# Substitutions in a minibinder against a radical SAM protein

The target is a radical SAM core domain-containing protein from Eubacteriales.

Target sequence: MKLWPDQKPYYSANQYFREIFGEKTYKISLDIGCTCPTRDGTKGTGGCTFCSSRGSGDFAIAGPLSIPEKINEAIRMVASKTVSDKYIAYLQSFSNTYGPVEQLVPVYEEILADGRIVGLSIGTRPDCLEDEMIKELSRLSESKPIWVELGLQTIHQKTADLFHRGYELPVFENAVARLNKAGIQVIVHLIVGLMGETYDDFMATVEYTANQPVSGVKLSMLHILKDSLLYKEYQEKPFPLLDEETYVKWVAEAITRLPQEMVVHRVTGDGNRENLAAPKWTINKRHVLNRLHSYMIKHGMYQGQNYK

Starting binder: MKVKILFMRVIRWGKKKYLLVTALDEKNKPKYFQIRVKSEKELKRFKKLLKEFRGDMEEFEKLVEKLQ

In silico complex, binder last:
Amino acid sequence: MKLWPDQKPYYSANQYFREIFGEKTYKISLDIGCTCPTRDGTKGTGGCTFCSSRGSGDFAIAGPLSIPEKINEAIRMVASKTVSDKYIAYLQSFSNTYGPVEQLVPVYEEILADGRIVGLSIGTRPDCLEDEMIKELSRLSESKPIWVELGLQTIHQKTADLFHRGYELPVFENAVARLNKAGIQVIVHLIVGLMGETYDDFMATVEYTANQPVSGVKLSMLHILKDSLLYKEYQEKPFPLLDEETYVKWVAEAITRLPQEMVVHRVTGDGNRENLAAPKWTINKRHVLNRLHSYMIKHGMYQGQNYK
Amino acid sequence: MKVKILFMRVIRWGKKKYLLVTALDEKNKPKYFQIRVKSEKELKRFKKLLKEFRGDMEEFEKLVEKLQ
């Protein structure tokens, strides 16, 4: 049985950020007004079927506020939880490298110039990473850490087509290779319980990810959001969703198949309670986390135990 | 009463490398250190010095400061 210093049987983001920054840090979500190629007509107009109207950034501070004002408001939203003045800015909504480099890089620079911001994590698509952008991110990362977060979700093209991901696996592999060469840490997003995917389908995605040159992974249950295309599809032709117990078992096994150096940034996603149609059990994030921890401890499970 | 190193890891940001060190102090509380590493020779030397270290946390912090 292996436990990390925070007593978790896996390498958590909290432990990882303490190693980098020396103290507890919090992610704060910002919206800088980007869109996606799946929404602007380049690869589609409706976005991914599971995305909300806000491009999966439902908790990001958005609107006409200046960058400093967005940072102030985002910090206020987490103030009851933190004893630190150090934050990681997270560009969550849409594809945040999708646009002219000369317009985006100054925004990243303005965020990084704030003394409370110790790092920048950029949510984007692997098909939105031109070499010029990667070069600029590499340069900026030498002053303050930069992560790129890529929405892979699954390796199975049939599933990816169903939710309109709009790119094939070689595009992801190329982006990861170029980011890794540039010294940029990559976090991969996976969705558990995608329509039509079995346990073995999910484990294949996990094992693929475990062997990619990426620094971390986020695991989230598929959410059906009331303002998503998936919600309409689900209402017309319901499909089974994982219950909490099954989700916990799948995630626990997935973690055992990850190398011990790979950071597990998240093991369940946050849903907007008002916008979440299904499954309802994910609303109680603390309960899900406690059940995962208890399940892994009870069964002697730990990260890397089954990594090959 | 002695410092215990739990692990050391190398991380890269752009062209810059750092040795990340997690150590327990005399009260078994974790402390975290980030050391800039400019070459493989330097990395090897720093790892050796840290692995061979024997002493309290105050002495360990002084060693780490010298490696900065």
């Amino acid at each position: 049985m292996k436990l990390w210093p925070d007593q978790k049987p896996y390498y958590s983001a909290n432990q990882y950020f303490r190693e980098i920054f020396g103290e507890k840090t919090y992610k704060i979500s910002l919206d800088i007004g980007c869109t996606c190629p799946t929404r602007d007509g380049t690869k589609g107009t409706g976005g991914c079927t599971f995305c909300s109207s806000r491009g999966s950034g439902d908790f990001a501070i958005a609107g006409p506020l200046s960058i400093p004002e967005k940072i102030n408001e985002a910090i206020r939203m987490v103030a009851s939880k933190t004893v630190s003045d150090k934050y990681i800015a997270y560009l969550q909504s849409f594809s945040n490298t999708y646009g002219p480099v000369e317009q985006l890089v100054p925004v990243y620079e303005e965020i990084l110039a704030d003394g409370r911001i110790v790092g920048l994590s950029i949510g984007t698509r692997p098909d939105c990473l031109e070499d010029e952008m990667i070069k600029e991110l590499s340069r900026l990362s030498e002053s303050k850490p930069i992560w790129v977060e890529l929405g892979l979700q699954t390796i199975h093209q049939k599933t990816a087509d169903l939710f309109h991901r709009g790119y094939e696996l070689p595009v992801f592999e190329n982006a990861v290779a170029r980011l890794n060469k540039a010294g940029i840490q990559v976090i991969v997003h996976l969705i558990v319980g995608l329509m039509g995917e079995t346990y073995d389908d999910f484990m294949a995605t996990v094992e693929y990810t475990a062997n990619q040159p990426v620094s971390g992974v986020k695991l989230s249950m598929l959410h059906i959001l009331k303002d998503s295309l998936l919600y309409k599809e689900y209402q017309e032709k319901p499909f089974p969703l994982l219950d909490e117990e099954t989700y916990v078992k799948w995630v626990a096994e997935a973690i055992t198949r990850l190398p011990q150096e790979m950071v597990v940034h998240r093991v369940t996603g946050d849903g907007n309670r008002e916008n979440l149609a299904a499954p309802k059990w994910t609303i109680n994030k603390r309960h899900v986390l406690n059940r995962l921890h208890s399940y892994m401890i009870k069964h002697g499970m730990y990260q890397g135990q089954n990594y090959k | 009463m002695k410092v215990k190193i739990l692990f050391m890891r190398v991380i890269r940001w752009g062209k810059k490398k750092y040795l990340l060190v997690t150590a327990l102090d005399e009260k078994n509380k974790p402390k975290y250190f980030q050391i800039r590493v400019k070459s493989e020779k330097e990395l090897k030397r720093f790892k050796k010095l840290l692995k061979e270290f024997r002493g309290d946390m105050e002495e360990f912090e002084k060693l780490v400061e010298k490696l900065q």

All structures and effects described here come from computation, not from experiment.

## Design 1: R9K/K15D

R9K/K15D ranks far below the starting binder, its parent, and yields no reliable pose. The parent's Arg9 hydrogen-bonds to target Tyr11 and forms a salt bridge with Glu19, while the backbone of its loop residue Lys15 bonds to target Glu142. Lysine keeps the charge at 9, but aspartate at 15 may be repelled by Glu142.

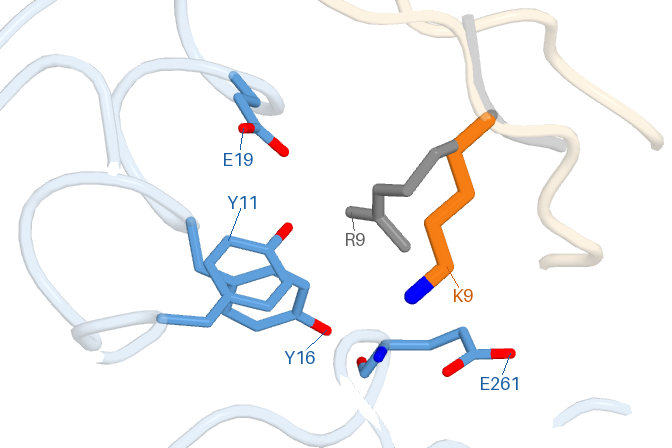
R9K overlaid on the parent's pose near target Tyr11 and Glu19, with the old side chain gray, the new one orange and target residues blue. Each close-up shows one of several predicted models, with close polar atoms joined by dashes; some don't hold up in repeat predictions, and the text doesn't count them.

## Design 2: F7L/I11S/Y32F

This design is predicted to destabilize the complex greatly, leaving its geometry uncertain. In the parent, Phe7 lies against target Pro5, Ile11 against Tyr16, Ile20 and Gln185, and Tyr32 against Arg18 and Glu19. Serine at 11 would give up considerable hydrophobic packing, although the other substitutions may contribute.

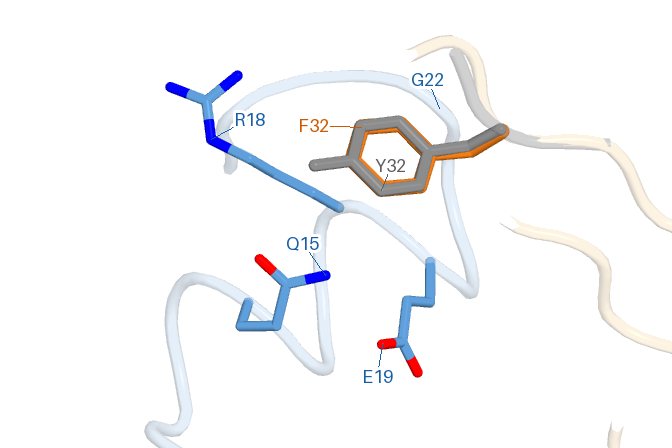
Y32F overlaid on the parent's pose beside target Arg18 and Glu19.

## Design 3: G14P/K16R

Predicted affinity falls sharply with G14P/K16R, and no dependable pose emerges. The backbone of binder Gly14 hydrogen-bonds to target Ser141 and Gly183, and binder Lys16 bonds to the Glu142 backbone. Proline lacks an amide hydrogen and restricts the loop's shape, making it a likelier cause than the conservative K16R.

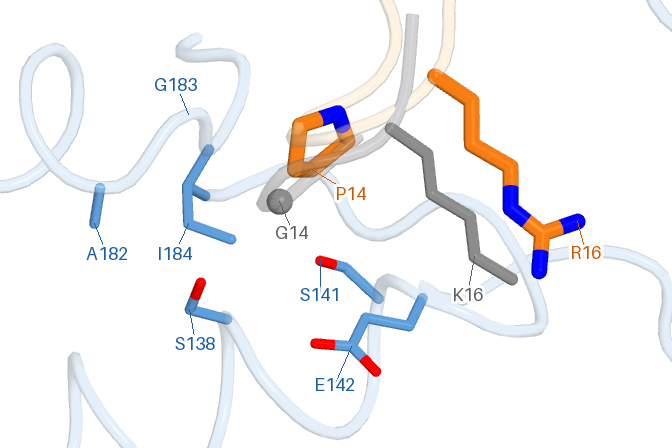
G14P and K16R near target Ser141, Glu142 and Gly183.

## Design 4: R9L/Q34F

R9L/Q34F ranks much worse and cannot be placed confidently on the target. Leucine cannot reproduce the bonds from binder Arg9 to target Tyr11 and Glu19. The parent's Gln34 hydrogen-bonds to the target Glu19 backbone and touches Ile20, and phenylalanine cannot make that bond either. Both losses plausibly matter.

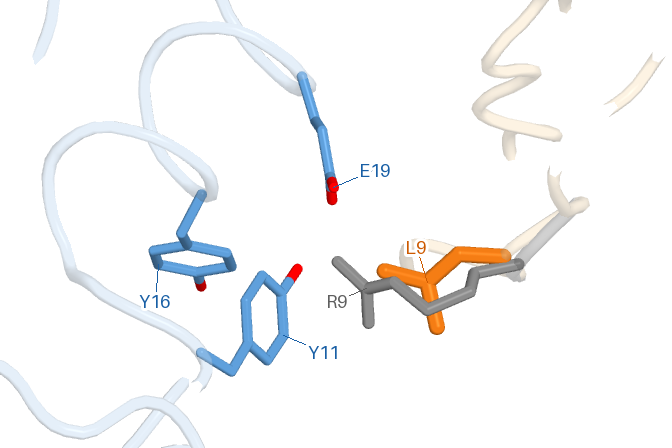
R9L overlaid on the parent's pose near target Tyr11, Tyr16 and Glu19.

## Design 5: R12Y/W13S

With R12Y/W13S, predicted affinity is far lower and the binding mode is unresolved. Binder Arg12 bonds to the target Lys181 backbone, rests on Gly183 and uses its own backbone to bond to Gln185. Binder Trp13 covers target Pro145, Trp147 and Gln185, a largely nonpolar patch that serine is probably too small to fill.

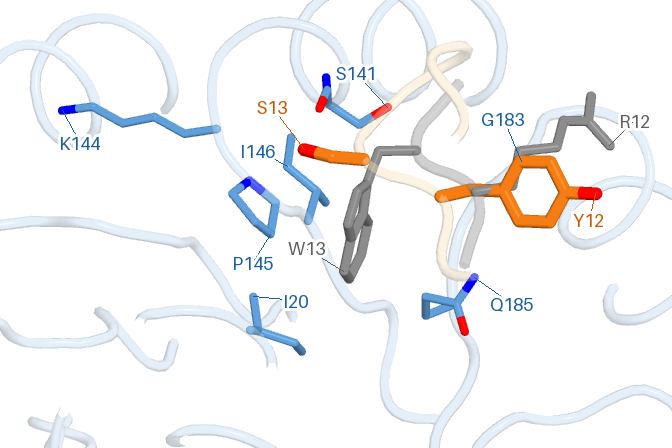
W13S and R12Y overlaid on the parent's pose near target Pro145, Gly183 and Gln185.

## Design 6: R9K/M57L

R9K/M57L ranks higher than the starting binder and becomes the parent. Binder Lys9 keeps the hydrogen bond to target Tyr11 and trades the Glu19 salt bridge for a bond to the Glu261 backbone. Binder Phe7 and Leu20 now pack against Glu19.

Position 57, in the binder's second helix, makes no lasting target contact with either side chain, though an indirect effect is possible. Since R9K is accommodated here, K15D becomes the likelier liability in design 1.

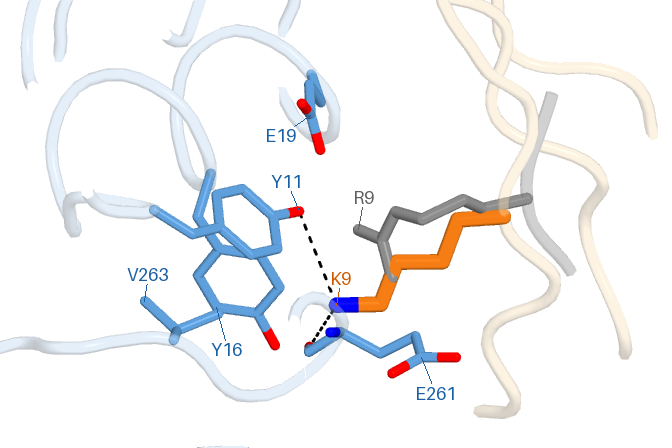
R9K near target Tyr11, Glu19 and Glu261.

## Design 7: R12Q/P30A

R12Q/P30A leaves predicted affinity essentially unchanged, and the parent is retained. Binder Gln12 loses the bond to target Lys181 but preserves the Gly183 packing and the backbone bond to Gln185. Binder Ala30 gives up proline's contact with target Pro5. Neither lost contact appears essential.

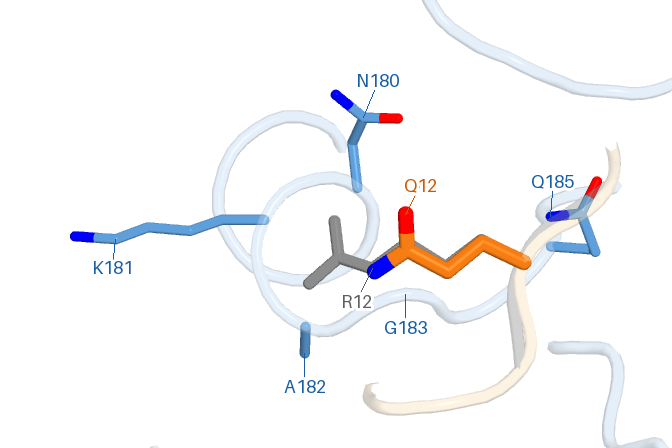
R12Q beside target Lys181, Gly183 and Gln185.

## Design 8: P30K/Y32N

This pair ranks far lower, with no trustworthy pose. Both positions lie on the binder's third strand, where Pro30 meets target Pro5 and Tyr32 packs on Arg18 and Glu19 while bonding to Gln15. Because Pro30 proved replaceable, loss of the aromatic ring at 32 is the more probable cause, though lysine at 30 may bring its own penalty.

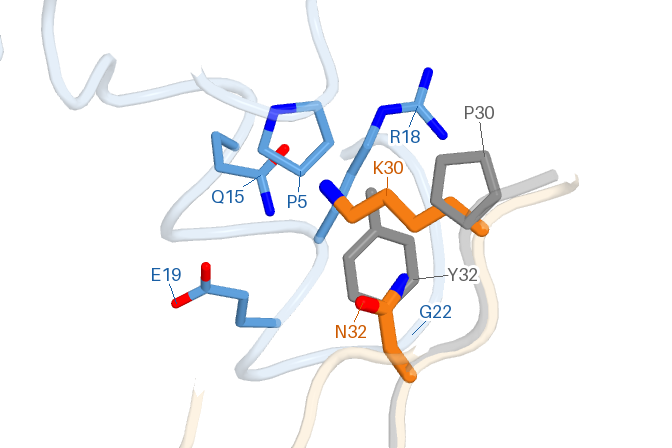
Y32N and P30K overlaid on the parent's pose near target Pro5, Arg18 and Glu19.

## Design 9: F7H/W13F/K48R

F7H/W13F/K48R is predicted to stabilize the complex and is carried forward as the new parent. Binder Phe13 keeps tryptophan's contacts with target Ser141, Pro145, Trp147 and Gln185, losing Ile146 but gaining Ile20. Binder Leu20 also reaches target Ile20, so the smaller ring may let the sheet settle more closely.

Binder His7 only grazes target Glu19 and Glu261, whereas Phe7 packed on Trp4, Pro5 and Glu19, and binder Pro30 leaves Pro5. Helical position 48 stays clear of the target. The gain cannot be assigned to any one substitution.

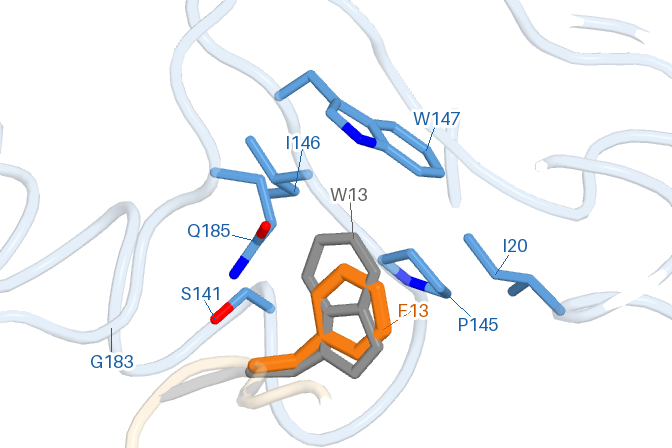
W13F among target Ile20, Pro145, Trp147 and Gln185.

## Design 10: L6M/R12K/Q34D

Predicted affinity decreases greatly with L6M/R12K/Q34D. Binder Met6 scarcely reaches target Pro5, on which leucine packed, and Lys12 loses the bond to Lys181. Binder Asp34 abandons glutamine's contacts with Glu19 and Ile20, perhaps because it is shorter and is repelled by the glutamate.

Binder His7 and Lys9 find new contacts, but the bonds from Lys9 to target Tyr11, Gly14 to Ser141 and Lys16 to Glu142 disappear. The Lys181 bond was dispensable in design 7, which directs suspicion toward Q34D.

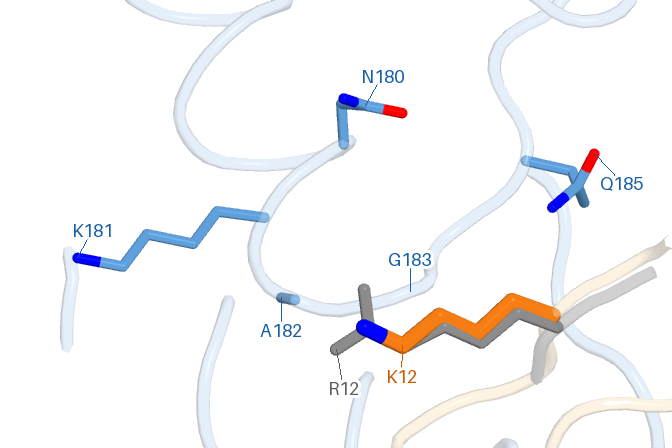
R12K beside target Lys181, Gly183 and Gln185.

## Design 11: Y18N/Y32L

Y18N/Y32L ranks much worse, and the binder adopts a different pose. Its Leu32 lies on target Pro213 and Val214, instead of the Arg18 and Glu19 that tyrosine covered. Binder Tyr18 had no persistent target contact, and Asn18 merely brushes Ile20. The shift may reflect a lost anchor at 32 or weaker support within the binder's sheet.

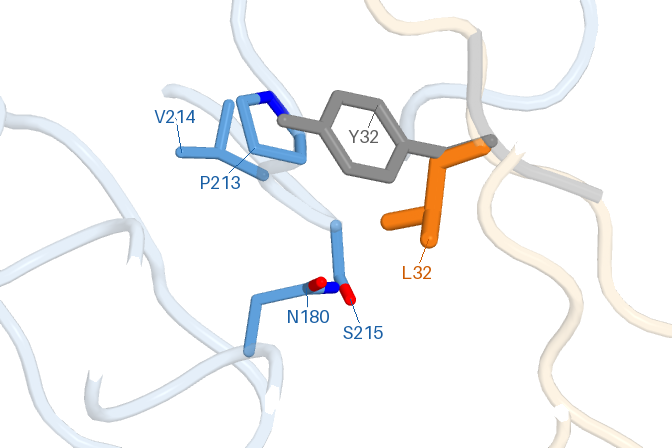
Y32L near target Pro213 and Val214, with the parent overlaid on the new pose.

## Design 12: K9R/Y32F

K9R/Y32F is predicted to destabilize the complex severely, and no convincing pose remains. Binder Lys9 bonds to target Tyr11, as arginine did in the starting binder, so this reversion alone seems an incomplete explanation. Phenylalanine keeps the ring that lay on target Arg18 and Glu19, suggesting that the hydroxyl of binder Tyr32 may also matter.

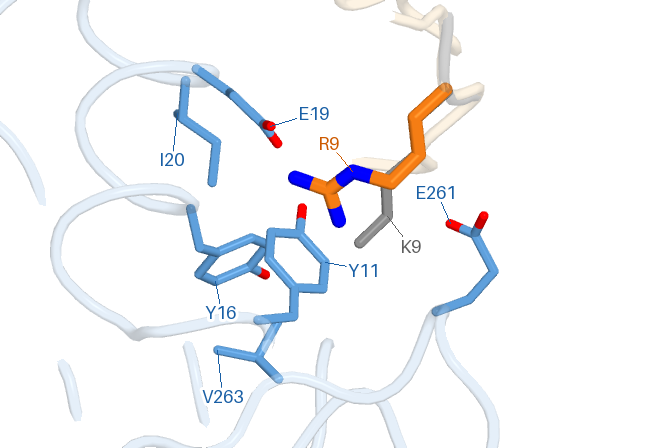
K9R overlaid on the parent's pose near target Tyr11, Glu19 and Glu261.

## Design 13: R12L/Y32I

The R12L/Y32I design ranks far below the parent, without a credible placement. Leucine removes the polar side chain with which binder Arg12 reaches target Lys181. Isoleucine replaces the flat ring of binder Tyr32 with a branched group that probably fits poorly against target Arg18 and Glu19.

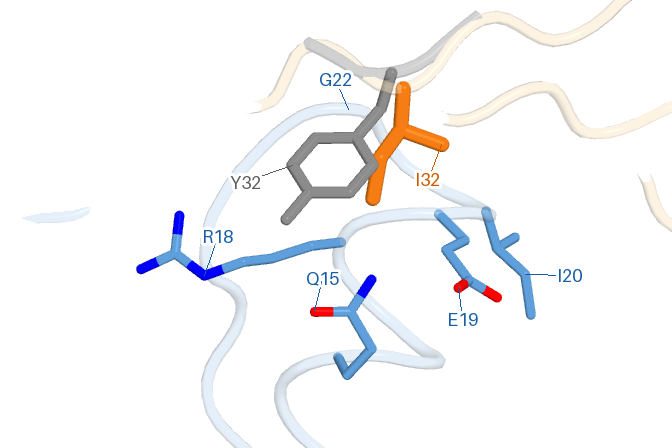
Y32I overlaid on the parent's pose beside target Arg18 and Glu19.

## Design 14: R12L/F13Y

For R12L/F13Y, predicted affinity is much lower and the pose is indeterminate. Binder position 12 again loses its polarity beside the target Lys181 and Gly183 backbone. Tyrosine adds a hydroxyl where binder Phe13 packs among target Ile20, Pro145 and Trp147, and burying that group without a partner could be costly.

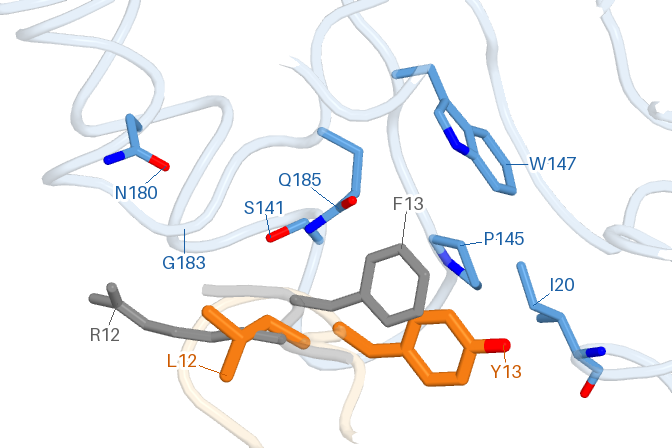
F13Y and R12L overlaid on the parent's pose near target Pro145, Trp147 and Gly183.

## Design 15: I11L/Y32V

I11L/Y32V ranks far worse and gives no secure pose. Leucine keeps the hydrophobicity of binder Ile11 but changes its shape against target Tyr16, Ile20 and Gln185, and is less suited to a strand. Valine at 32 likely covers too little of target Arg18 and Glu19.

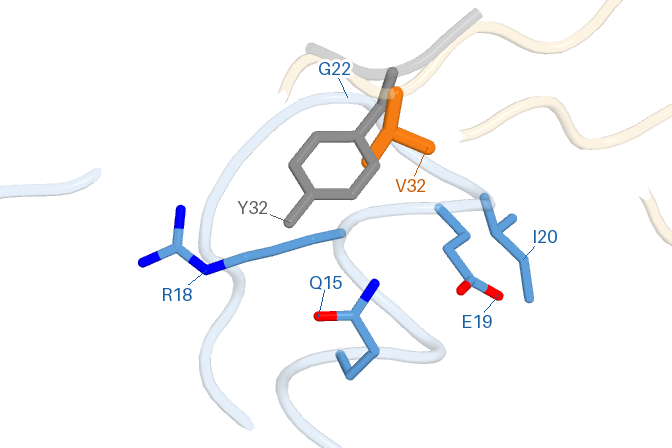
Y32V overlaid on the parent's pose beside target Arg18 and Glu19.

## Design 16: K9L/F13V

Predicted affinity drops steeply with K9L/F13V, and the binder's position is uncertain. Leucine at 9 cannot hydrogen-bond to target Tyr11. Valine at 13 is nonpolar but probably too short to span target Ile20, Pro145 and Trp147 as phenylalanine does.

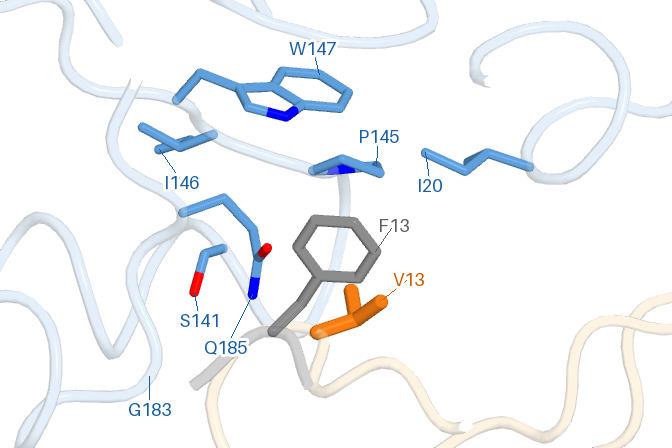
F13V overlaid on the parent's pose near target Ile20, Pro145 and Trp147.

## Design 17: F13Y/Q34N

F13Y/Q34N ranks much lower than the parent. Binder Tyr13 retains only target Pro145 from phenylalanine's broad patch. The shorter Asn34 loses the bond to the target Glu19 backbone and hardly reaches Ile20. Binder Ile11 also stops packing on Ile20, and Lys15 on Glu142, consistent with a general loosening that either substitution could initiate.

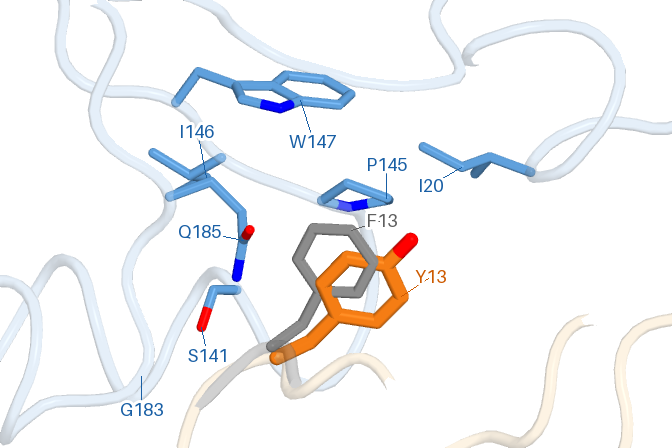
F13Y near target Ile20, Pro145 and Trp147.

## The final design

Design 9 is the best overall, carrying F7H/R9K/W13F/K48R/M57L. It ranks far higher than the starting binder, and its interface is predicted with confidence.

Final binder: MKVKILHMKVIRFGKKKYLLVTALDEKNKPKYFQIRVKSEKELKRFKRLLKEFRGDLEEFEKLVEKLQ

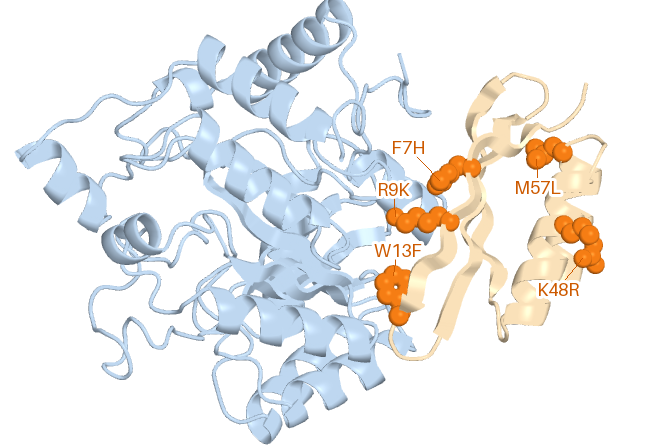
The final complex, with the target pale blue, the binder pale orange and side chains that differ from the start shown as orange spheres.

## What the target wants from a binder

The predictions favor a sheet with a hydrophobic center and polar contacts around it. Because substitutions were always made in combination, the preferences at individual positions are inferences.

At the center, binder Ile11 packs on target Tyr16 and Ile20, while position 13 favors an aromatic ring without a hydroxyl against Pro145 and Trp147. Phenylalanine appears in the best design and tryptophan is accommodated, but designs with serine, valine or tyrosine there rank much lower.

Along the target helix bearing Arg18, Glu19 and Ile20, the predictions favor binder Tyr32 and Gln34; every design replacing either ranks far worse. Binder Leu20 adds packing there, and Thr22 bonds to Glu19. Position 9 favors a long hydrogen-bond donor, such as lysine, directed at target Tyr11.

The binder's 12–16 segment bonds to target Ser141, Glu142, Gly183 and Gln185, largely through its backbone. The favored residues are arginine or glutamine at 12, glycine at 14 and lysine at 15 and 16. The predictions argue against proline in this loop, acidic side chains near target Glu19 or Glu142, and leucine in place of the polar residues at binder positions 9 and 12.